# Editing an antibody against an SRPBCC domain protein

The surface in question, on an SRPBCC domain-containing protein from Hyphomonadaceae, is built mostly from helices and loops, with aromatic side chains lying among polar and charged ones. The binder is an antibody Fv. All structures and binding effects described here are computed, and however plausible, none has been measured.

Target sequence: MLDPIIKTVTLDTTPARAFELFTQRISDWWPLTTHSVISGRGDTSVNVQFEPFEGGRLYETSDTGETEDWGSVSVWKPGEQVSFTWHPGNDPDKATQIDVTFQRADAGGTQVTLTHSNWEQLGDLAEREHAGYSPGWDQVFHAGFETFAKRELATA

Starting Fv: VH: EVQLVESGGGLVQPGGSLRLSCAASGFTFSDYNIHWVRQAPGKGLEWVARIYPGNGNTRYADSVKGRFTISADTSKNTAYLQMNSLRAEDTAVYYCARDKSPLIFDGFLKVYWGQGTLVTVSS VL: DIQMTQSPSSLSASVGDRVTITCRASQDGPEPIPNALAWYQQKPGKAPKLLIYWASTLQSGVPSRFSGSGSGTDFTLTISSLQPEDFATYYCQQYENGSWTFGQGTKVEIK

Here is the predicted structure of the unmutated complex.
């Protein structure tokens, strides 16, 4: 059984603001030109968004209005947690799980933790995909989200 | 397990035409981009064209636009490069390569290169 | 469109030396762009071999003496202790929206 992938950042802000930056602002920091089902097939992805409720979608939209689902929201607790299944370009019945938590840090600020689990859902592909997602989240979560969030918090 | 085998290279006169093939195996052909990259003798790598066989979308380098056509036949797991109006400067080893469609984004490109086929454009 | 400029065009170094190759992208917007940059090694008569992707992530099976760094427009490939098998030509490559752009290459000679 493969261990969850865990990525953590501490932001100088409140949990509510960190939640907003991660969720409502996802289209501003997700690298849609490289990490997208739509872009991977040579089309243009222009937006990604959460539907802000349990059972809602996480999905991207092309410049012609076509959509691609990445997952379904399983937990929506503003300022505390967003969780969703993860199956971009794949069968929803074989989805992995992503949990993002927002907790006050002891030294101040907010610790944002992304956990990617349920790798057994991928069967024989689990080890290969796990090995790829570990550095992949460094690009998306650290180079994307963390960089964007720190810039937003330091400026107007 | 993954293989890309180029074929169709050879000697051709300026102004002539040639079609290269890239036969793919060991992966789901429609899920990956297929690229053609060329390398003139003693020179660097030059990207030529790309197709996504899943939807047929293409891109071309400016140096070949209007003369070359990339295509794919998903029933044969094969991509093609139709080269028309060939010039001496098109002389090169032509590689096909695939890269990862980010259907499940993983952190590595999953690039695989074929061995290349030589095209010589000469009188 | 993106243009990639490598420096130097060639270099000679001894076994055990630290070698640094740079790559500069000509496109830089007001917003951060993804680090969609790879490094390849090519030996004579062979297809290119992927070393580094996403600017700094080491491909599986590549020796740890290879490393990549940089972001935005300036990127670096480092070989921490050059080995005889590292004599080759090295290329940077940008890969965004399914298009590829290569640097002109850097030839590394062992001396």
């Amino acid at each position: 059984m493969l261990d969850p992938i865990i990525k953590t950042v501490t932001l100088d802000t409140t949990p509510a603001r960190a939640f907003e930056l991660f969720t409502q602002r996802i289209s501003d920091w997700w690298p849609l030109t490289t990490h997208s089902v739509i872009s991977g097939r040579g089309d243009t992805s222009v937006n990604v968004q959460f539907e802000p409720f349990e059972g809602g979608r996480l999905y991207e939209t092309s410049d012609t209005g076509e959509t691609e689902d990445w997952g379904s929201v399983s937990v929506w607790k503003p300022g505390e947690q967003v969780s969703f299944t993860w199956h971009p370009g794949n069968d929803p019945d074989k989805a992995t799980q992503i949990d993002v938590t927002f907790q006050r840090a002891d030294a101040g600020g907010t610790q944002v933790t992304l956990t990617h689990s349920n790798w057994e859902q991928l069967g024989d592909l689990a080890e290969r995909e796990h090995a790829g997602y570990s550095p992949g989240w460094d690009q998306v979560f650290h180079a994307g989200f963390e960089t964007f969030a720190k810039r937003e918090l330091a400026t107007a | 397990e993954v293989q890309l085998v180029e074929s169709g290279g050879g000697l051709v006169q300026p102004g002539g035409s040639l079609r290269l093939s890239c036969a793919a195996s060991g992966f789901t052909f429609s899920d990956y981009n297929i690229h053609w990259v060329r390398q003139a003798p003693g020179k660097g790598l030059e990207w030529v064209a790309r197709i996504y066989p899943g939807n047929g979308n293409t891109r071309y380098a400016d140096s070949v636009k209007g003369r070359f056509t990339i295509s794919a036949d998903t029933s044969k797991n094969t991509a093609y490069l139709q080269m028309n109006s060939l010039r001496a400067e098109d002389t090169a080893v032509y590689y096909c390569a695939r890269d990862k469609s980010p259907l499940i984004f993983d952190g590595f490109l999953k690039v695989y290169w074929g061995q290349g086929t030589l095209v010589t454009v000469s009188s | 469109d993106i243009q990639m400029t490598q420096s130097p065009s060639s270099l000679s170094a001894s076994v055990g030396d630290r070698v640094t190759i740079t790559c500069r992208a000509s496109q830089d917007g007001p917003e951060p762009i993804p680090n969609a940059l790879a490094w390849y090694q090519q030996k004579p008569g062979k297809a290119p071999k992927l070393l580094i992707y996403w600017a700094s992530t080491l491909q599986s099976g590549v020796p740890s003496r290879f490393s990549g760094s940089g972001s935005g427009t300036d990127f670096t490939l480092t070989i921490s202790s050059l080995q005889p098998e590292d004599f080759a030509t090295y290329y940077c490559q940008q890969y965004e929206n399914g298009s590829w752009t290569f640097g002109q290459g850097t030839k590394v000679e062992i001396k």

The prefixes H: and L: mark heavy- and light-chain residues, numbered sequentially along each chain; target residues have no prefix. Each round is compared with the working design, the best so far. The starting Fv has no reliably modelled position on the target.

## Round 1: H:Y52→R

A positive charge replaces a CDR-H2 tyrosine whose contacts cannot yet be assigned. Computed binding goes down. With the placement still uncertain, no contact explains why, and the tyrosine stays.

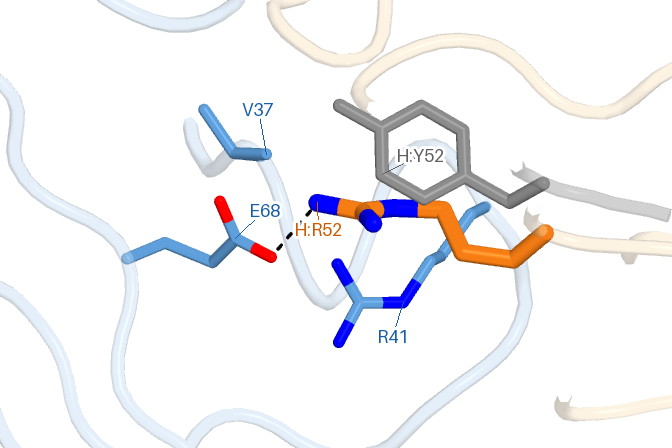
H:Y52→R near V37, R41 and E68, with the old side chain gray, the new one orange and target residues blue. Throughout, dashed lines are the polar contacts of just the one model drawn; the discussion ignores those that don't recur across predictions.

## Round 2: L:P32→N

A CDR-L1 proline, also without known partners, becomes a more flexible asparagine. Predicted binding holds level. The Fv remains unplaced, and the edit is dropped.

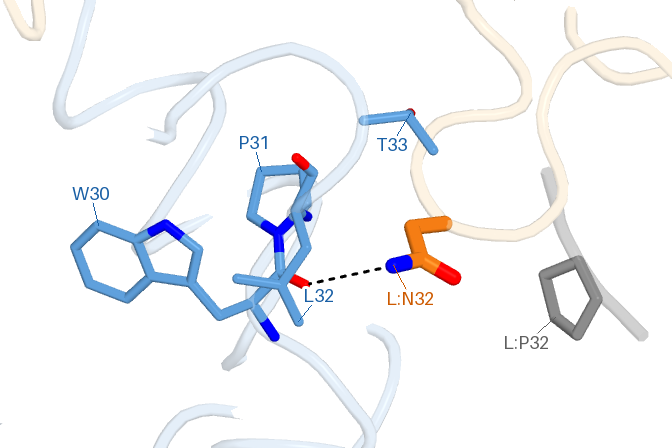
L:P32→N with W30, P31, L32 and T33.

## Round 3: H:F108→Y

This edit adds a hydroxyl to a CDR-H3 ring with no assigned contacts. It is expected to make little difference. No dependable binding mode appears, so phenylalanine remains.

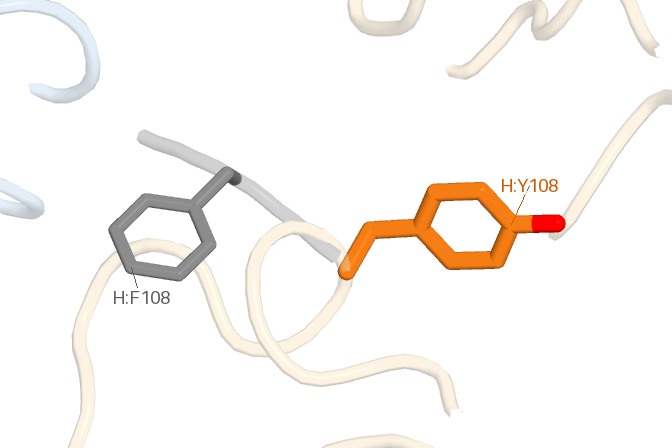
A close-up of H:F108→Y.

## Round 4: H:D106→L

Leucine removes a negative charge from CDR-H3, again at a position without defined partners. The prediction hardly moves. The orientation stays unresolved, and aspartate is retained.

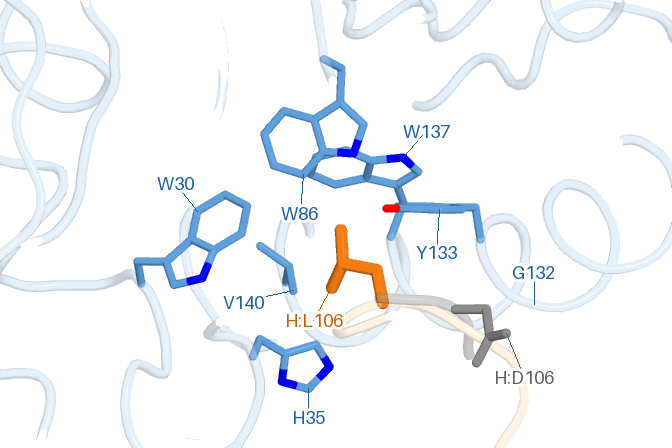
H:D106→L among W30, H35, W86, Y133 and W137.

## Round 5: H:P102→Y

A CDR-H3 proline with no established contacts gives way to a large aromatic residue. Neither gain nor loss is predicted, and the edit is set aside. Without a settled complex, such ties say little about what a position prefers.

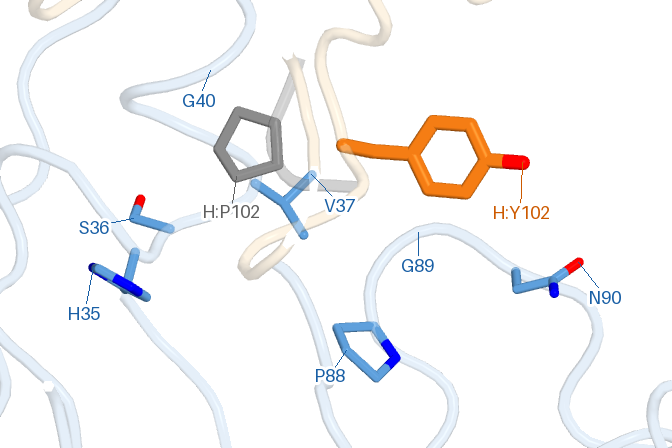
H:P102→Y with H35, S36, V37 and P88.

## Round 6: L:E31→D

A CDR-L1 glutamate, its partners unknown, is shortened by one methylene. The result is a large predicted gain, and this becomes the working design.

The Fv now has a well-defined position. L:D31 rests against P31 and T33, hydrogen-bonding to T33 and to the backbone of L32 and T33. The shorter side chain probably presents its carboxylate at a better distance from this loop, with less flexibility to lose on binding.

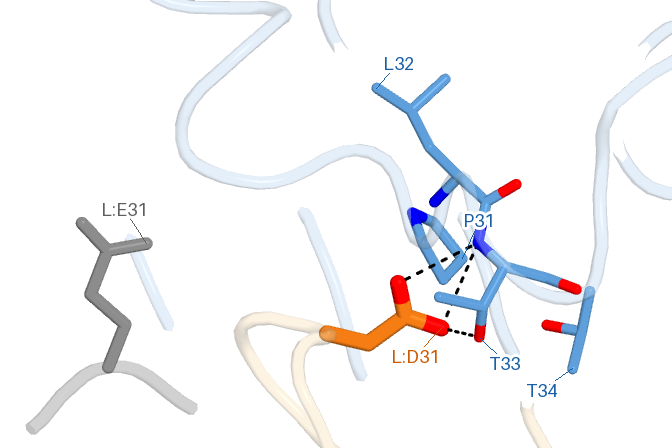
L:E31→D beside P31, L32, T33 and T34.

## Round 7: H:F105→D / L:P30→Y / L:D31→M

H:F105 in CDR-H3 sits in a largely aromatic pocket formed by W30, H35, W86, Y133, G136, W137 and V140. In CDR-L1, L:P30 touches T33, and L:D31 makes the bonds just described. Together the edits are expected to hurt, and none is kept.

The Fv shifts. H:D105 retains only Y133 from the pocket and brings its negative charge near E129. L:Y30 still meets T33, but L:M31 loses the hydrogen bonds and merely brushes D28 and R151. Emptying the pocket and releasing the loop are both likely costs, though this round cannot separate them.

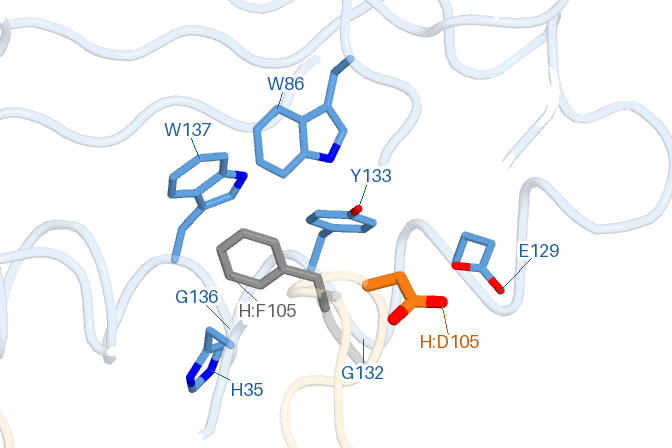
H:F105→D among H35, W86, E129, Y133 and W137.

## Round 8: H:F108→P

H:F108, which now leans on P135, becomes proline. Computed binding is essentially unchanged, and the edit is not adopted. The proline makes no lasting target contact, while H:I104 picks up V37. The ring's contact with P135 appears dispensable.

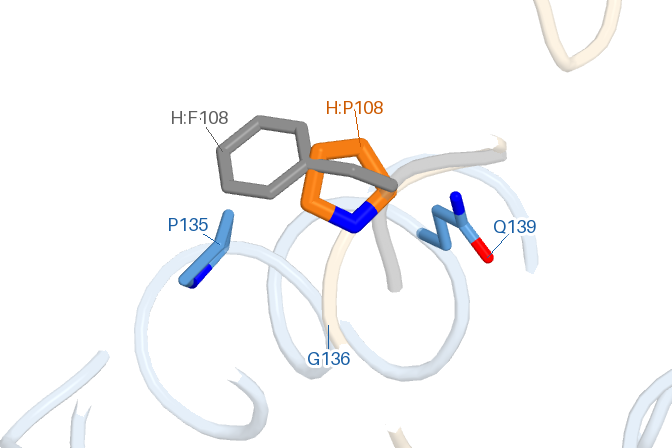
H:F108→P with P135, G136 and Q139.

## Round 9: L:P32→I

Isoleucine replaces the CDR-L1 proline that lies against D28 and W29. A large predicted loss follows, so proline stays. The Fv no longer has a dependable placement. Possibly the β-branched side chain disturbs the loop that positions neighboring L:D31.

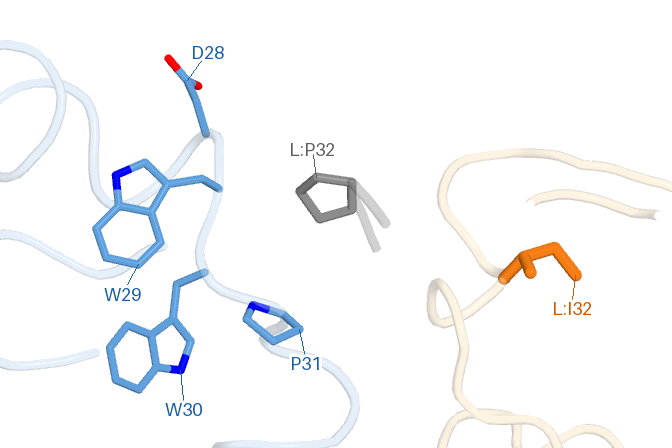
L:P32→I beside D28, W29, W30 and P31.

## Round 10: H:L103→N / H:F108→L / L:P32→N

In CDR-H3, H:L103 only grazes P88, R128 and E129, while H:F108 touches P135. L:P32 contacts D28 and W29. Computed binding goes up, and all three edits enter the working design.

In a shifted complex, H:N103 lies against E129 and Y133 and hydrogen-bonds to both. H:L108 has no persistent contact, and L:N32 only skims D28, A143 and R151. Elsewhere, H:I104 reaches V37 and H:K110 forms a salt bridge with E129. An amide plausibly suits this polar rim better than leucine, but no single edit can be credited.

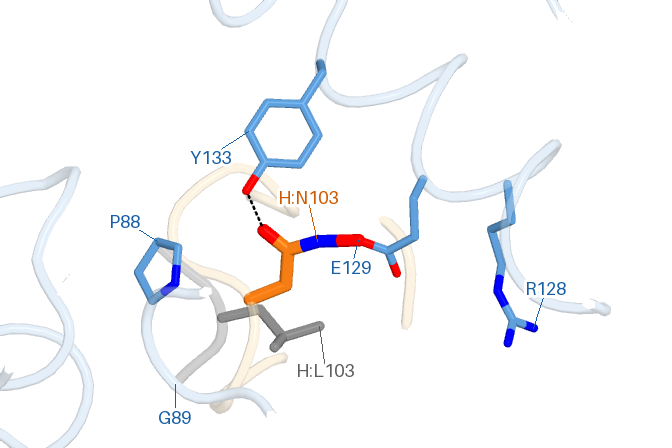
H:L103→N with P88, R128, E129 and Y133.

## Round 11: L:N35→Q

L:N35 in CDR-L1 touches Q139 and hydrogen-bonds to it; the edit lengthens its side chain by one methylene. This is expected to hurt badly, and asparagine is retained.

L:Q35 finds no steady partner. Although L:P34 now touches Q139, the H:K110 salt bridge, the L:E96 contact with T34 and the L:N97 backbone bond to T33 all disappear. The longer amide seems to fit poorly and unsettle other loops.

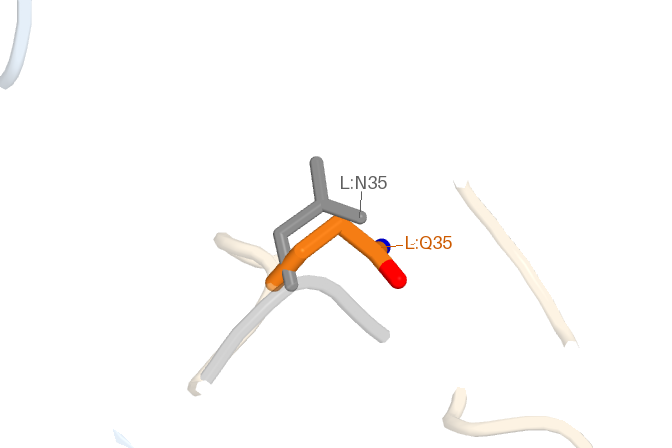
A close-up of L:N35→Q.

## Round 12: L:N97→D

L:N97 in CDR-L3 lies against T33, joined to it by a backbone-to-backbone hydrogen bond. Aspartate keeps the shape and adds a negative charge. Computed binding rises sharply, and the edit is carried forward.

L:D97 has only a faint contact with T33, while H:L109 gains one with A131. These small changes do not explain so large an effect.

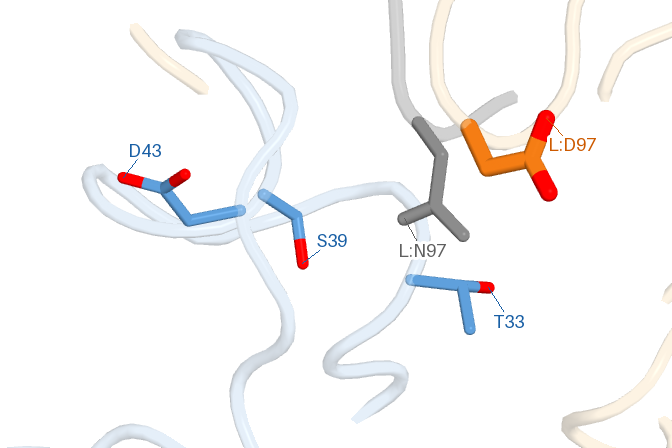
L:N97→D with T33, S39 and D43.

## Round 13: H:N57→A

H:N57 in CDR-H2 rests on G42 and hydrogen-bonds to D43. Trimming it to alanine brings a large predicted loss, and the working design stands. H:A57 scarcely reaches R41 and D43. A methyl group cannot hydrogen-bond, so the amide probably secures this edge of the interface.

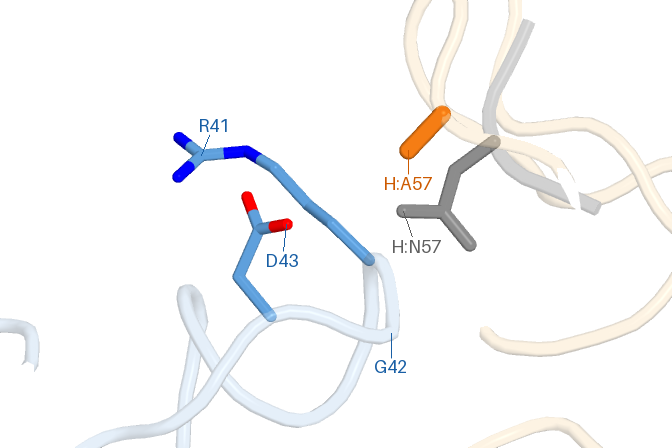
H:N57→A beside R41, G42 and D43.

## Round 14: H:P102→G

Glycine replaces the CDR-H3 proline, which makes only slight contact with P88. Computed binding falls steeply, so the edit is discarded.

H:G102 brushes S36, V37, G40 and R41. H:R50 and H:I104 gain contacts, but H:K100 loses G40, H:N103 its packing against E129, and H:L109 loses A131. Glycine's unusual backbone freedom may let the loop rearrange; the earlier tie with tyrosine, in an unplaced Fv, does not test this.

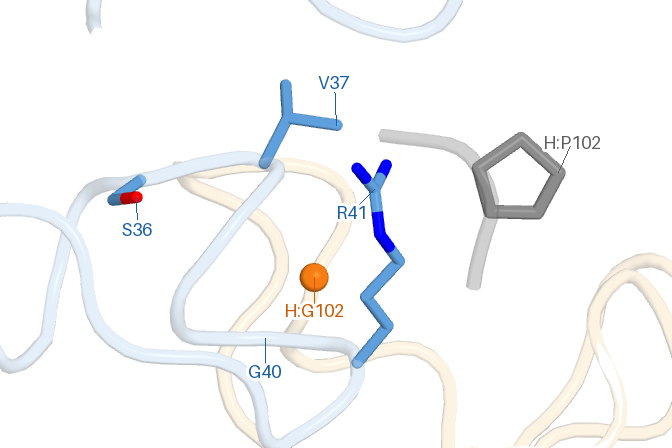
H:P102→G with S36, V37, G40 and R41.

## Round 15: L:P34→V

L:P34 in CDR-L1 has no regular contact with the target. Changing it to valine is expected to help, and the edit joins the working design.

L:V34 nestles against P31, T34 and Q139, and neighboring L:I33 gains W29, although H:N103 loses its hydrogen bond to Y133. The compact hydrophobic side chain likely covers surface that proline left exposed.

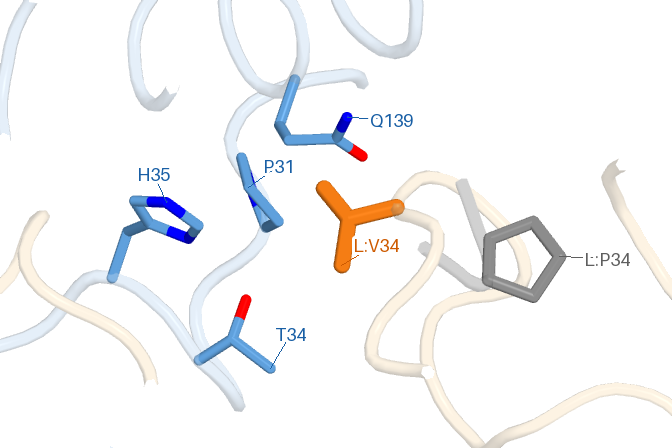
L:P34→V among P31, T34, H35 and Q139.

## Round 16: L:E96→Y

Tyrosine replaces a CDR-L3 glutamate that touches T33 and T34 and hydrogen-bonds to T33. Predicted binding stays about level, and glutamate remains.

L:Y96 only grazes the threonines, and H:N57 lets go of G42. Meanwhile H:N103 regains its bond to Y133, L:P30 meets T33 and L:V34 meets H35. The gains and losses may simply cancel.

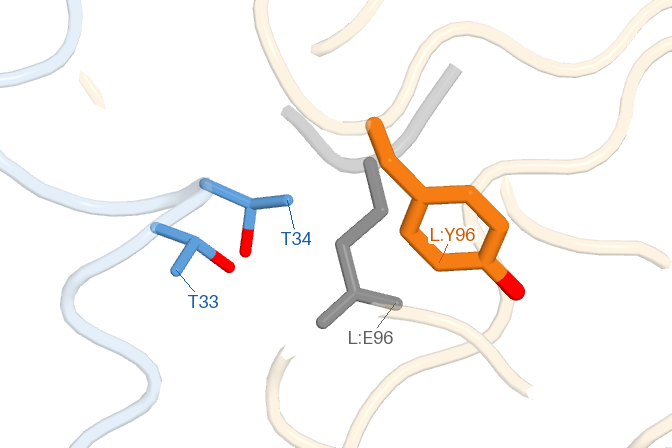
L:E96→Y beside T33 and T34.

## The resulting design

The best design comes from round 15 and carries H:L103→N / H:F108→L / L:E31→D / L:P32→N / L:P34→V / L:N97→D. It has a well-defined modelled interface and a large predicted gain over the start.

Final Fv: VH: EVQLVESGGGLVQPGGSLRLSCAASGFTFSDYNIHWVRQAPGKGLEWVARIYPGNGNTRYADSVKGRFTISADTSKNTAYLQMNSLRAEDTAVYYCARDKSPNIFDGLLKVYWGQGTLVTVSS VL: DIQMTQSPSSLSASVGDRVTITCRASQDGPDNIVNALAWYQQKPGKAPKLLIYWASTLQSGVPSRFSGSGSGTDFTLTISSLQPEDFATYYCQQYEDGSWTFGQGTKVEIK

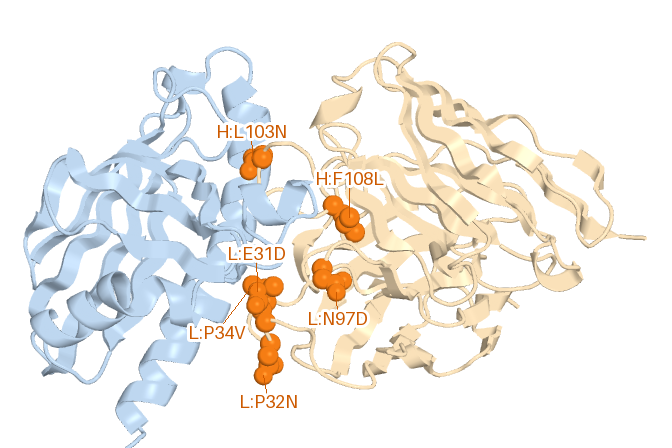
The whole final complex, with the target pale blue, the binder pale orange and side chains that differ from the start as orange spheres.

## What this target wants

The predictions favor a hydrophobic center with closely fitted polar groups around it. H:F105 fills the pocket lined by W30, W86, Y133 and W137, flanked by H:I104 on H35 and V37, although neither was edited alone. Along the P31–T34 loop, they favor a short carboxylate at L:31 and a compact hydrophobic residue at L:34. Asparagine suits H:57, facing G42 and D43, and L:35, which bonded to Q139 when tested. H:N103 and H:K110 offer polar partners to E129. Aspartate is preferred at L:97 for unclear reasons, while H:108 and L:96 appear more tolerant.

The predictions argue against lengthening L:D31 or L:N35, removing the amide at H:57, and placing isoleucine at L:32, glycine at H:102 or arginine at H:52. A negative charge in the aromatic pocket also looks unfavorable, though it was tried only alongside other edits.